A glutamate on a loop, just ahead of a helix rich in tyrosine and tryptophan, marked this site on an OmpA family protein from Olivibacter. The binder was a three-helix miniprotein of 67 residues. Every structure was a model, and every binding outcome a prediction drawn from it rather than a measurement.

Target sequence: MKKTAINLGLAALFSAATISTYSFANGNLIKKEITKSVKAKESFNNIEFGFDKATISRDFEAELDELVAVAKENGYAIKLSGHADAIGEYVYNWKLSKSRADQVKNYLVNKGVSASKIASTEFGDTKPIASNATSEGRKKNRRVEIEIVD

Starting binder: MELDVNNPEDFKLIDKILAGIARKVFHGEKLTEEEREFLLKYSERFAERAGSSRVRGVFDEVLEKIR

A model of the two together, with the target as the first chain:
């Protein structure tokens, strides 16, 4: 039985295309066929939101449409994690982060991803990835993180 | 235990506890009797002290779901 744990990162191939290469060794032309999978995109950018908004900006529609295609073709499950910046009360920021994750989930479902393949959760303002003291950092914190689960 | 929404430390604690309760309700989890009593006792006081229609809206929805 082969142990494949080290190679799991390389096994995330989406589809295959055959590429032939040629080399010369020991006086012989050697044809090598390399089956190269068309690699599925393994990570997606965070979806960012305006202050106090859960609506998805048109700027992110192309990213989400690609996620739909990848998830549908590969049968991937998707984990969505909603977040807020630190402005306001915890109870509201929790609800807002949930709404953000739910809006992304609704977008994916409306585009044909099975709801059973999408898990969403939320963290309010408890997991910042940038400083809440600057407007740039708060923009980065107002987000939905996307994890593909194979 | 008696908490005071006008005390800043208590306000933050109430906020955190109410956020946990709201999360359970929106995820369809059952509240304990203590959690239900806390929600009924503090949610209106907290929303009023916060002065926030958005916070009040959260608790209106929470209370409707547990009716």
């Amino acid at each position: 039985m082969k142990k494949t744990a080290i190679n799991l990162g390389l096994a995330a191939l989406f589809s295959a295309a055959t590429i032939s290469t040629y080399s010369f060794a020991n006086g012989n032309l050697i044809k090598k066929e390399i089956t190269k999978s068309v690699k599925a995109k393994e990570s997606f950018n965070n979806i960012e939101f305006g202050f106090d908004k859960a609506t998805i900006s048109r700027d992110f529609e192309a990213e989400l449409d690609e996620l739909v295609a990848v998830a549908k073709e590969n049968g991937y499950a998707i984990k969505l994690s909603g977040h807020a910046d630190a402005i306001g009360e915890y109870v509201y920021n929790w609800k807002l982060s949930k709404s953000r994750a739910d809006q992304v989930k609704n977008y994916l479902v409306n585009k044909g991803v099975s709801a059973s393949k999408i898990a969403s959760t939320e963290f309010g303002d408890t997991k910042p990835i940038a400083s809440n003291a600057t407007s740039e950092g708060r923009k980065k914190n107002r987000r939905v993180e996307i994890e593909i689960v194979d | 235990m008696e908490l005071d929404v006008n005390n800043p430390e208590d306000f933050k604690l109430i906020d955190k506890i109410l956020a946990g309760i709201a999360r359970k309700v929106f995820h369809g989890e059952k509240l304990t009797e203590e959690e239900r009593e806390f929600l009924l006792k503090y949610s209106e006081r907290f929303a009023e002290r916060a002065g926030s229609s958005r916070v009040r809206g959260v608790f209106d929805e929470v209370l409707e779901k547990i009716r």

On the target, that glutamate was Glu89. The adjoining helix presented Tyr90, Val91, Tyr92, Trp94, Lys95 and Lys98, flanked by Asp52 on another loop and Glu122 on a strand. The starting binder was the initial lead, and all replacements were made in the binder.

The first variant was D15E+A22M+R54N. In helix 1, Asp15 had hydrogen-bonded to the backbone of target Tyr90 and Val91, and Ala22 had grazed Val91. In helix 3, Arg54 had rested on target Tyr92 and formed a salt bridge with Asp52. The predicted result: binding deteriorated versus the current lead. No reliable pose emerged. A longer acid may have overshot the backbone, and neutral asparagine could not keep the salt bridge.

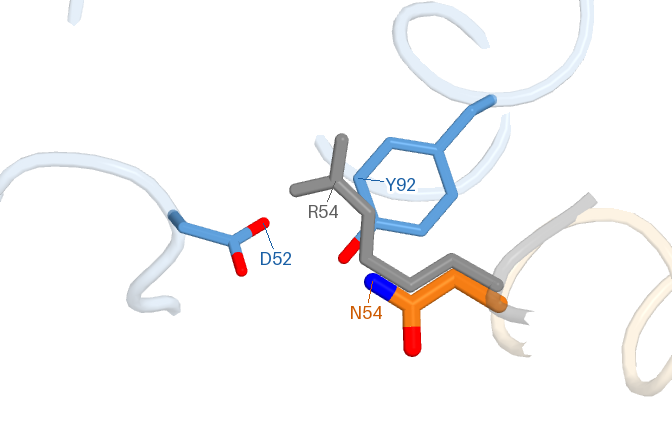
R54N near target Asp52 and Tyr92, overlaid on the earlier design's pose, with the old side chain gray, the new one orange and target residues blue. Here and below, any dashes link polar atoms that lie close in one sampled model; a bond that most other predictions lack is treated as absent in the text.

A19F+H27S changed helix 1, where Ala19 had sat against target Tyr90 and Val91 and His27 had hydrogen-bonded to Glu122. Our model suggested that the pair hindered recognition of the target. The binder could not be placed confidently. Phenylalanine may have crowded a close approach, or serine fallen short of Glu122.

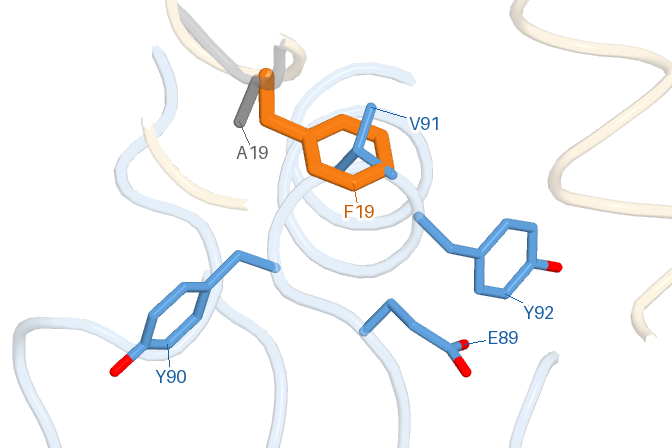
A19F overlaid on the earlier pose, with target Glu89, Tyr90, Val91 and Tyr92.

D15E+E34S+R54Q replaced the backbone-binding Asp15, the salt-bridging Arg54, and Glu34 in helix 2, which had no stable target contact. Relative to the current lead, the predicted interaction was weaker, with no trustworthy pose. Like the first variant, this one both lengthened the acid and removed the charge facing target Asp52, so the two effects remained entangled.

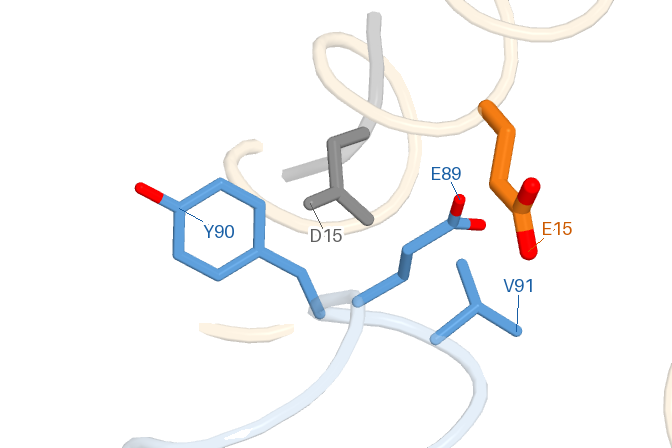
D15E beside target Glu89, Tyr90 and Val91.

In L39F+R54K+V55T, Leu39 of helix 2 had made no lasting target contact, Arg54 had paired with target Asp52, and Val55 had leaned on Glu89. The complex was predicted to bind far more tightly, and this variant became the current lead. Lys54 kept the salt bridge and the packing on Tyr92, while Phe39 stayed out of the interface. Thr55 and the binder's loop residue Ser52 now hydrogen-bonded to target Glu89, and binder His27 gained contact with Lys98. Threonine is about the size of valine but offers a hydroxyl, which plausibly suited the carboxylate better, though no replacement was isolated.

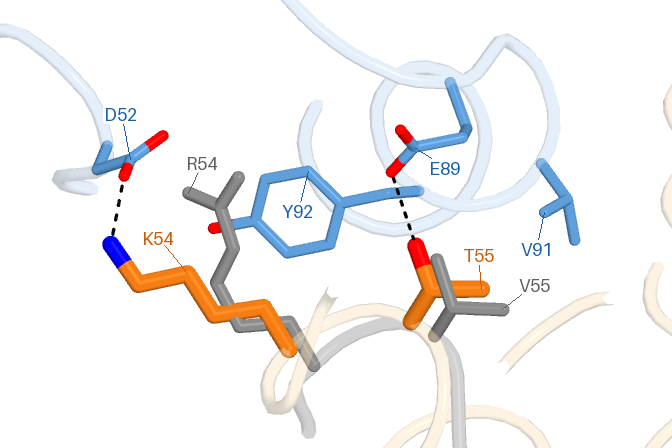
R54K and V55T with target Asp52, Glu89, Val91 and Tyr92.

Next came L18V+R23L in helix 1. Leu18 had only brushed target Val91, while Arg23 had lain on Trp94 and formed a salt bridge with Glu122. The computed result: binding deteriorated sharply versus the current lead. The pose became uncertain. Leucine offered nothing polar to the area around Glu122, and valine, a poorer helix former, may have unsettled the helix.

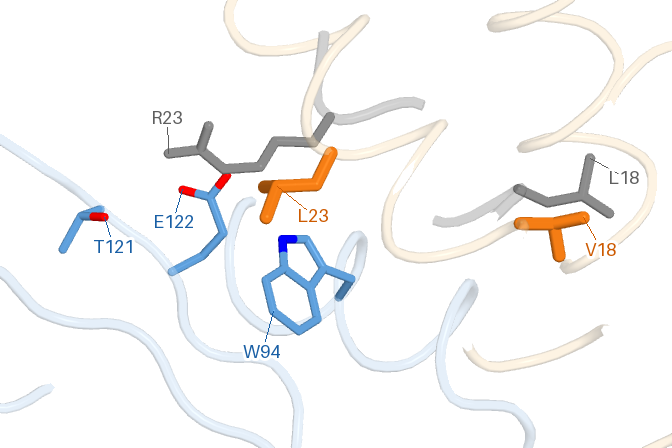
R23L and L18V with target Trp94, Thr121 and Glu122.

E2N+R23Q altered Glu2, on the N-terminal loop with no steady target contact, and again Arg23, the partner of target Trp94 and Glu122. Our model suggested that it enhanced recognition, and it became the current lead. Gln23 still packed on Trp94, and Asn2 made no contact. The salt bridge to Glu122 disappeared, as did the contact of binder His27 with Lys98. That bridge was evidently dispensable, but the contacts did not explain the gain.

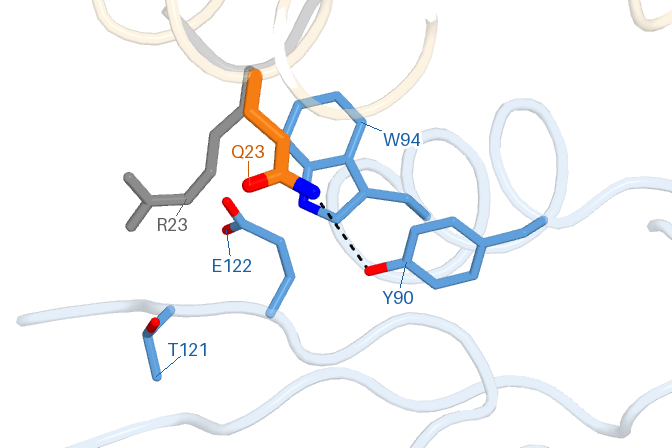
R23Q with target Tyr90, Trp94, Thr121 and Glu122.

K30E+S53E put acids at Lys30, in a loop, and Ser53, in helix 3, neither of which had consistently touched the target. Relative to the current lead, the predicted interaction was neither clearly stronger nor weaker, and the variant was not carried forward. Both glutamates stayed clear of the target, which probably explained the tolerance.

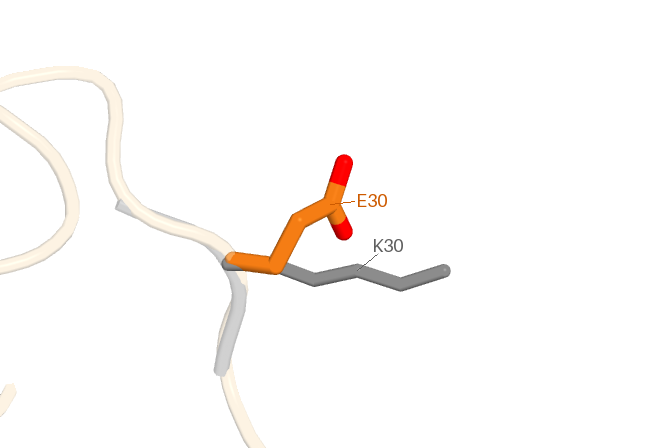
K30E, with no target residue close enough to draw.

K54V+E61K changed the salt-bridging residues of helix 3: Lys54 had paired with target Asp52, and Glu61 with target Lys95. The complex was predicted to bind far less tightly than the current lead and had no dependable pose. Valine removed one charge pair, and lysine probably turned the other into a repulsion.

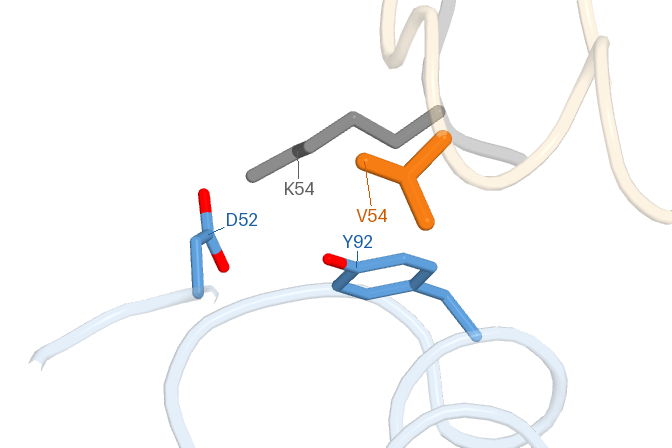
K54V overlaid on the earlier pose, near target Asp52 and Tyr92.

In D15M+A50E+E61D, Asp15 had held the target backbone, Ala50 in helix 2 had packed on Glu89, and Glu61 had reached Lys95. The modelled result: binding deteriorated greatly versus the current lead. No pose was convincing. Methionine could not reproduce aspartate's hydrogen bonds, Glu50 would have brought like charge toward target Glu89, and Asp61 may have been too short for its partner.

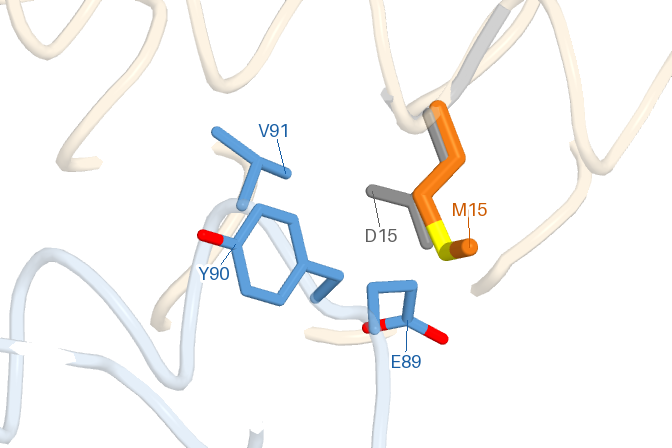
D15M overlaid on the earlier pose, with target Glu89, Tyr90 and Val91.

F11Y+E48K replaced Phe11 in helix 1, at the fringe of target Glu89, and Glu48 in helix 2, which had no regular target contact. Our model suggested that it hindered recognition. Tyr11 remained marginal and Lys48 found no partner, but binder Ser52 lost its hydrogen bond to Glu89. That indirect change may have accounted for the decline.

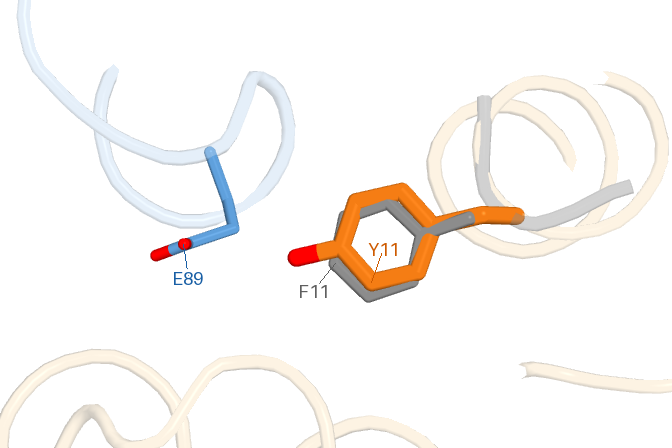
F11Y near target Glu89.

H27Y+F46I+E61R altered every helix. His27 had hydrogen-bonded to target Glu122, Phe46 had packed on Glu89, and Glu61 had paired with Lys95. Relative to the current lead, the predicted interaction was much weaker, and the binder's placement was unresolved. Arg61 again set a positive charge against Lys95, a likely penalty, though the bulkier Tyr27 or the loss of the ring at 46 could also have mattered.

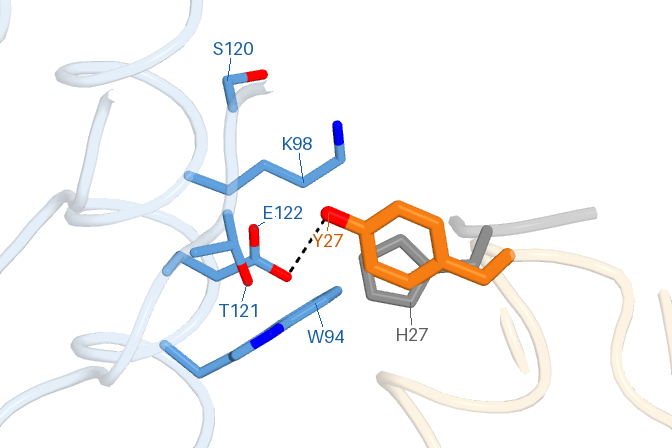
H27Y with target Trp94, Lys98 and Glu122.

Q23R+T55V restored two starting residues where Gln23 had rested on target Trp94 and Thr55 had hydrogen-bonded to Glu89. The complex was expected to bind much less tightly than the current lead. Arg23 packed on Trp94 without regaining its salt bridge. Val55 packed on Glu89 and Val91, and binder Phe11 closed on Glu89, but neither position 55 nor Ser52 hydrogen-bonded to it any longer. Binder Val58 also lost contact with Tyr92. Nonpolar packing seemed a poor substitute for hydroxyls around the carboxylate.

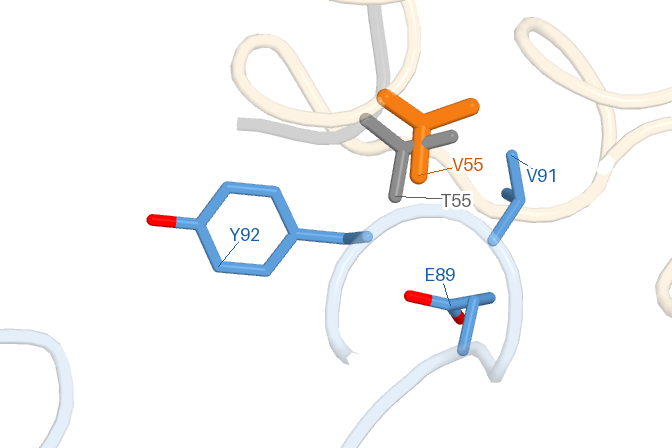
T55V with target Glu89, Val91 and Tyr92.

D15L+K54R replaced Asp15, which had bonded to the backbone of target Tyr90 and Val91, and Lys54, the partner of Asp52. The predicted result: binding deteriorated steeply versus the current lead. No credible pose remained. Arginine had served at 54 in the starting design, so suspicion fell mainly on Leu15, whose side chain could not accept hydrogen bonds.

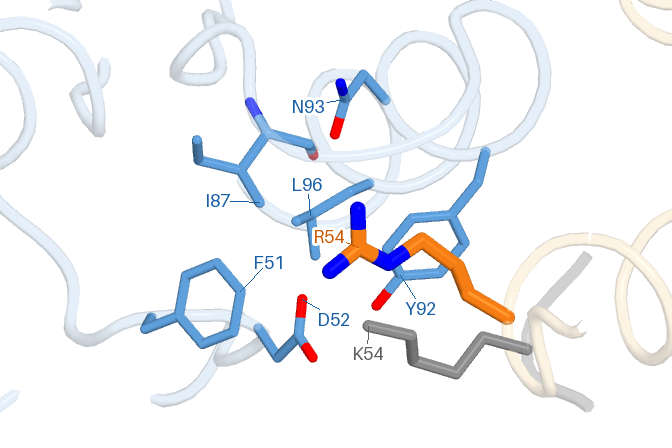
K54R overlaid on the earlier pose, with nearby target residues including Asp52 and Tyr92.

F26W+F46T+F59V exchanged three phenylalanines. Phe26 had covered target Trp94, Lys95 and Lys98, Phe46 had met Glu89, and Phe59 in helix 3 had met Val91. Our model suggested that this hindered recognition. Trp26 kept the same partners, and helix 1 gained contacts: Lys16 packed on target Tyr90, Ala19 packed on Trp94, and Gln23 hydrogen-bonded to Trp94. However, Thr46 and Val59 no longer reached the target, and binder Ser52 released Glu89. The losses around the smaller side chains probably outweighed the gains.

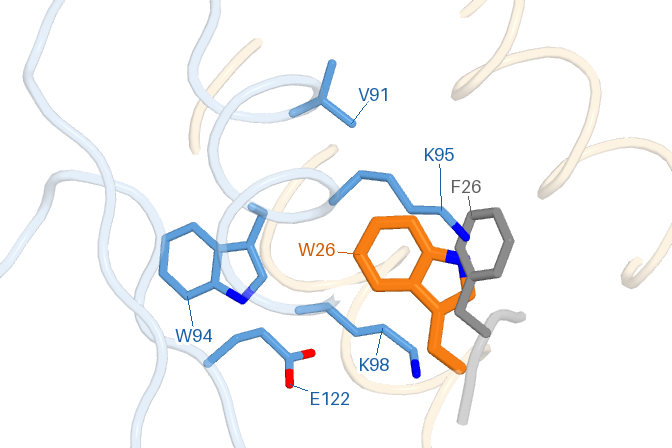
F26W with target Val91, Trp94, Lys95, Lys98 and Glu122.

N2E+T55V reverted Asn2, which had no steady target contact, and Thr55, which had donated a hydrogen bond to target Glu89. Relative to the current lead, the predicted interaction was weaker. Glu2 touched nothing on the target. As before, Val55 packed on Glu89 and Val91, binder Phe11 packed on Glu89, and the Ser52 bond vanished. The repeated pattern pointed to the hydroxyl of Thr55, and the larger drop with Q23R+T55V hinted that glutamine was preferable to arginine at 23.

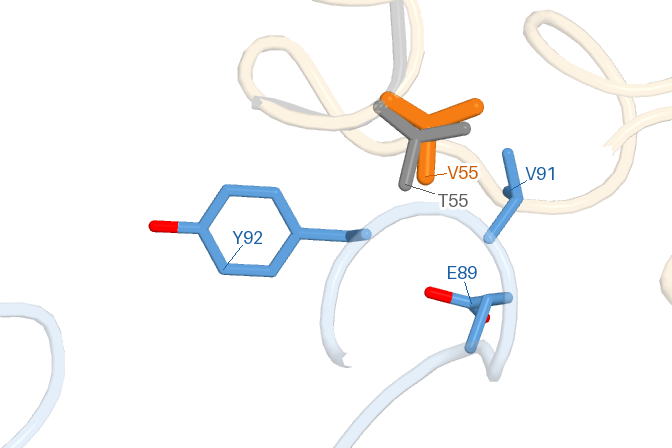
T55V beside target Glu89, Val91 and Tyr92.

D15N+L18F+Q23M changed helix 1, where Asp15 had engaged the target backbone, Leu18 had skimmed Val91 and Gln23 had lain on Trp94. The complex was predicted to bind far less tightly than the current lead, with no reliable pose. Asparagine kept aspartate's shape but not its charge, which may matter at the start of the target helix, where exposed backbone NH groups favor an anion. The accompanying hydrophobic replacements left that inference open.

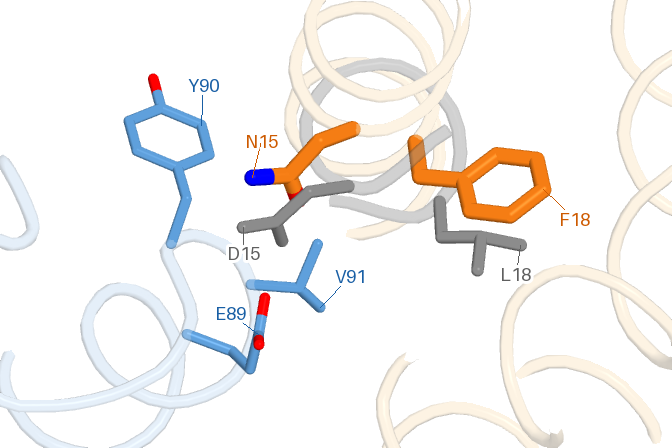
D15N and L18F with target Glu89, Tyr90 and Val91.

In F11K+H27K+F59L, Phe11 had bordered target Glu89, His27 had bonded to Glu122, and Phe59 had packed on Val91. The computed result: binding deteriorated markedly versus the current lead. The model could not settle on a pose. Lysines near target acids were evidently not enough. Lys27 may have been repelled by target Lys98, and Leu59 may have left a gap at Val91.

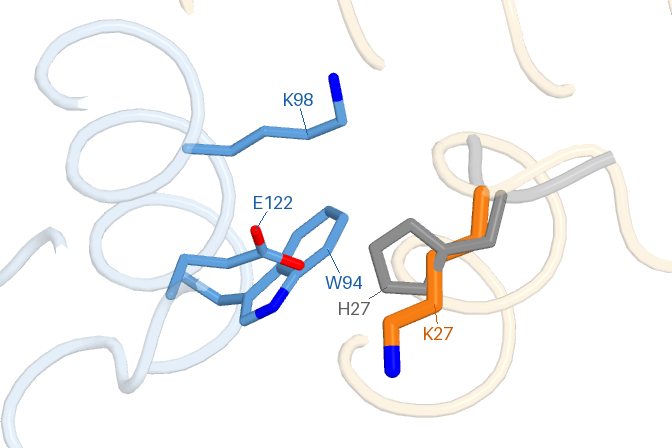
H27K overlaid on the earlier pose, with target Trp94, Lys98 and Glu122.

Q23R+A50L enlarged Gln23, which had packed on target Trp94, and Ala50, which had sat against Glu89. Our model suggested that it severely hindered recognition, and no pose could be trusted. Arg23 had been compatible with a defined complex before, so crowding of Glu89 by Leu50 was the likelier cause of the lost pose.

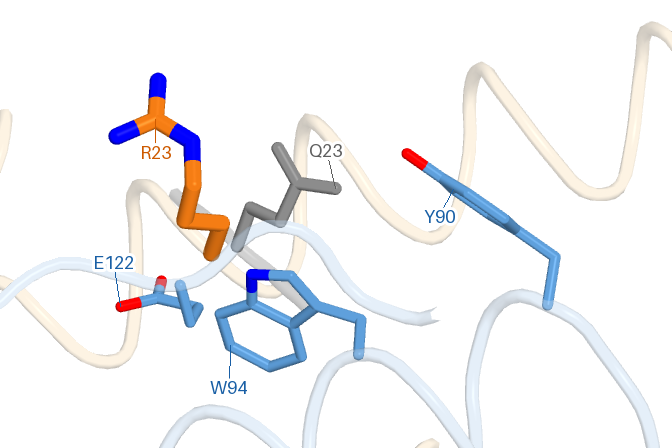
Q23R with target Tyr90, Trp94 and Glu122.

The best design overall carried E2N+R23Q+L39F+R54K+V55T. It was predicted to bind far better than the starting binder, through a confidently modelled interface.

Final binder: MNLDVNNPEDFKLIDKILAGIAQKVFHGEKLTEEEREFFLKYSERFAERAGSSKTRGVFDEVLEKIR

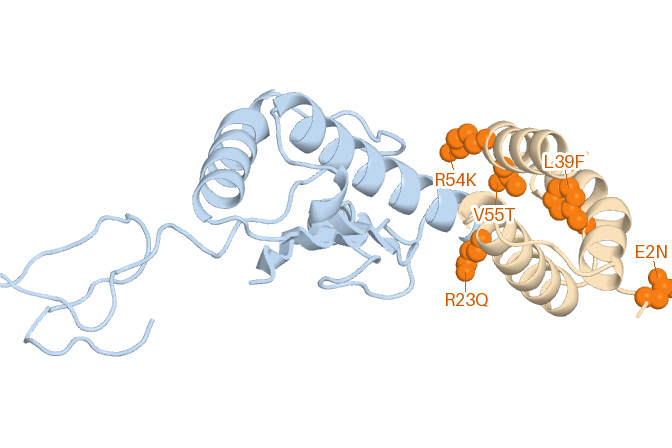
The final complex, with the target pale blue, the binder pale orange and side chains that differ from the start as orange spheres.

Because replacements always came in groups, the preferences at single positions remained inferences. The predictions favored a binder that offered target Glu89 hydroxyls from Thr55 and Ser52, with Phe46 and a small Ala50 alongside. They favored a short acid, Asp15, against the backbone of target Tyr90 and Val91, and a compact Ala19 nearby. Along the target helix, they favored Gln23 on Trp94, an aromatic at 26 across Trp94, Lys95 and Lys98, Val58 against Tyr92 and Lys95, and Phe59 on Val91. At the edges, the preferred partners were Lys54 for target Asp52, Glu61 for Lys95 and His27 for Glu122.

The changes to avoid, on these predictions, were replacing Asp15 or His27, removing the hydroxyl at 55 or the positive charge at 54, reversing or shortening the acid at 61, enlarging the alanines at 19 and 50, putting a hydrophobic residue at 23, and shrinking the phenylalanines at 46 and 59.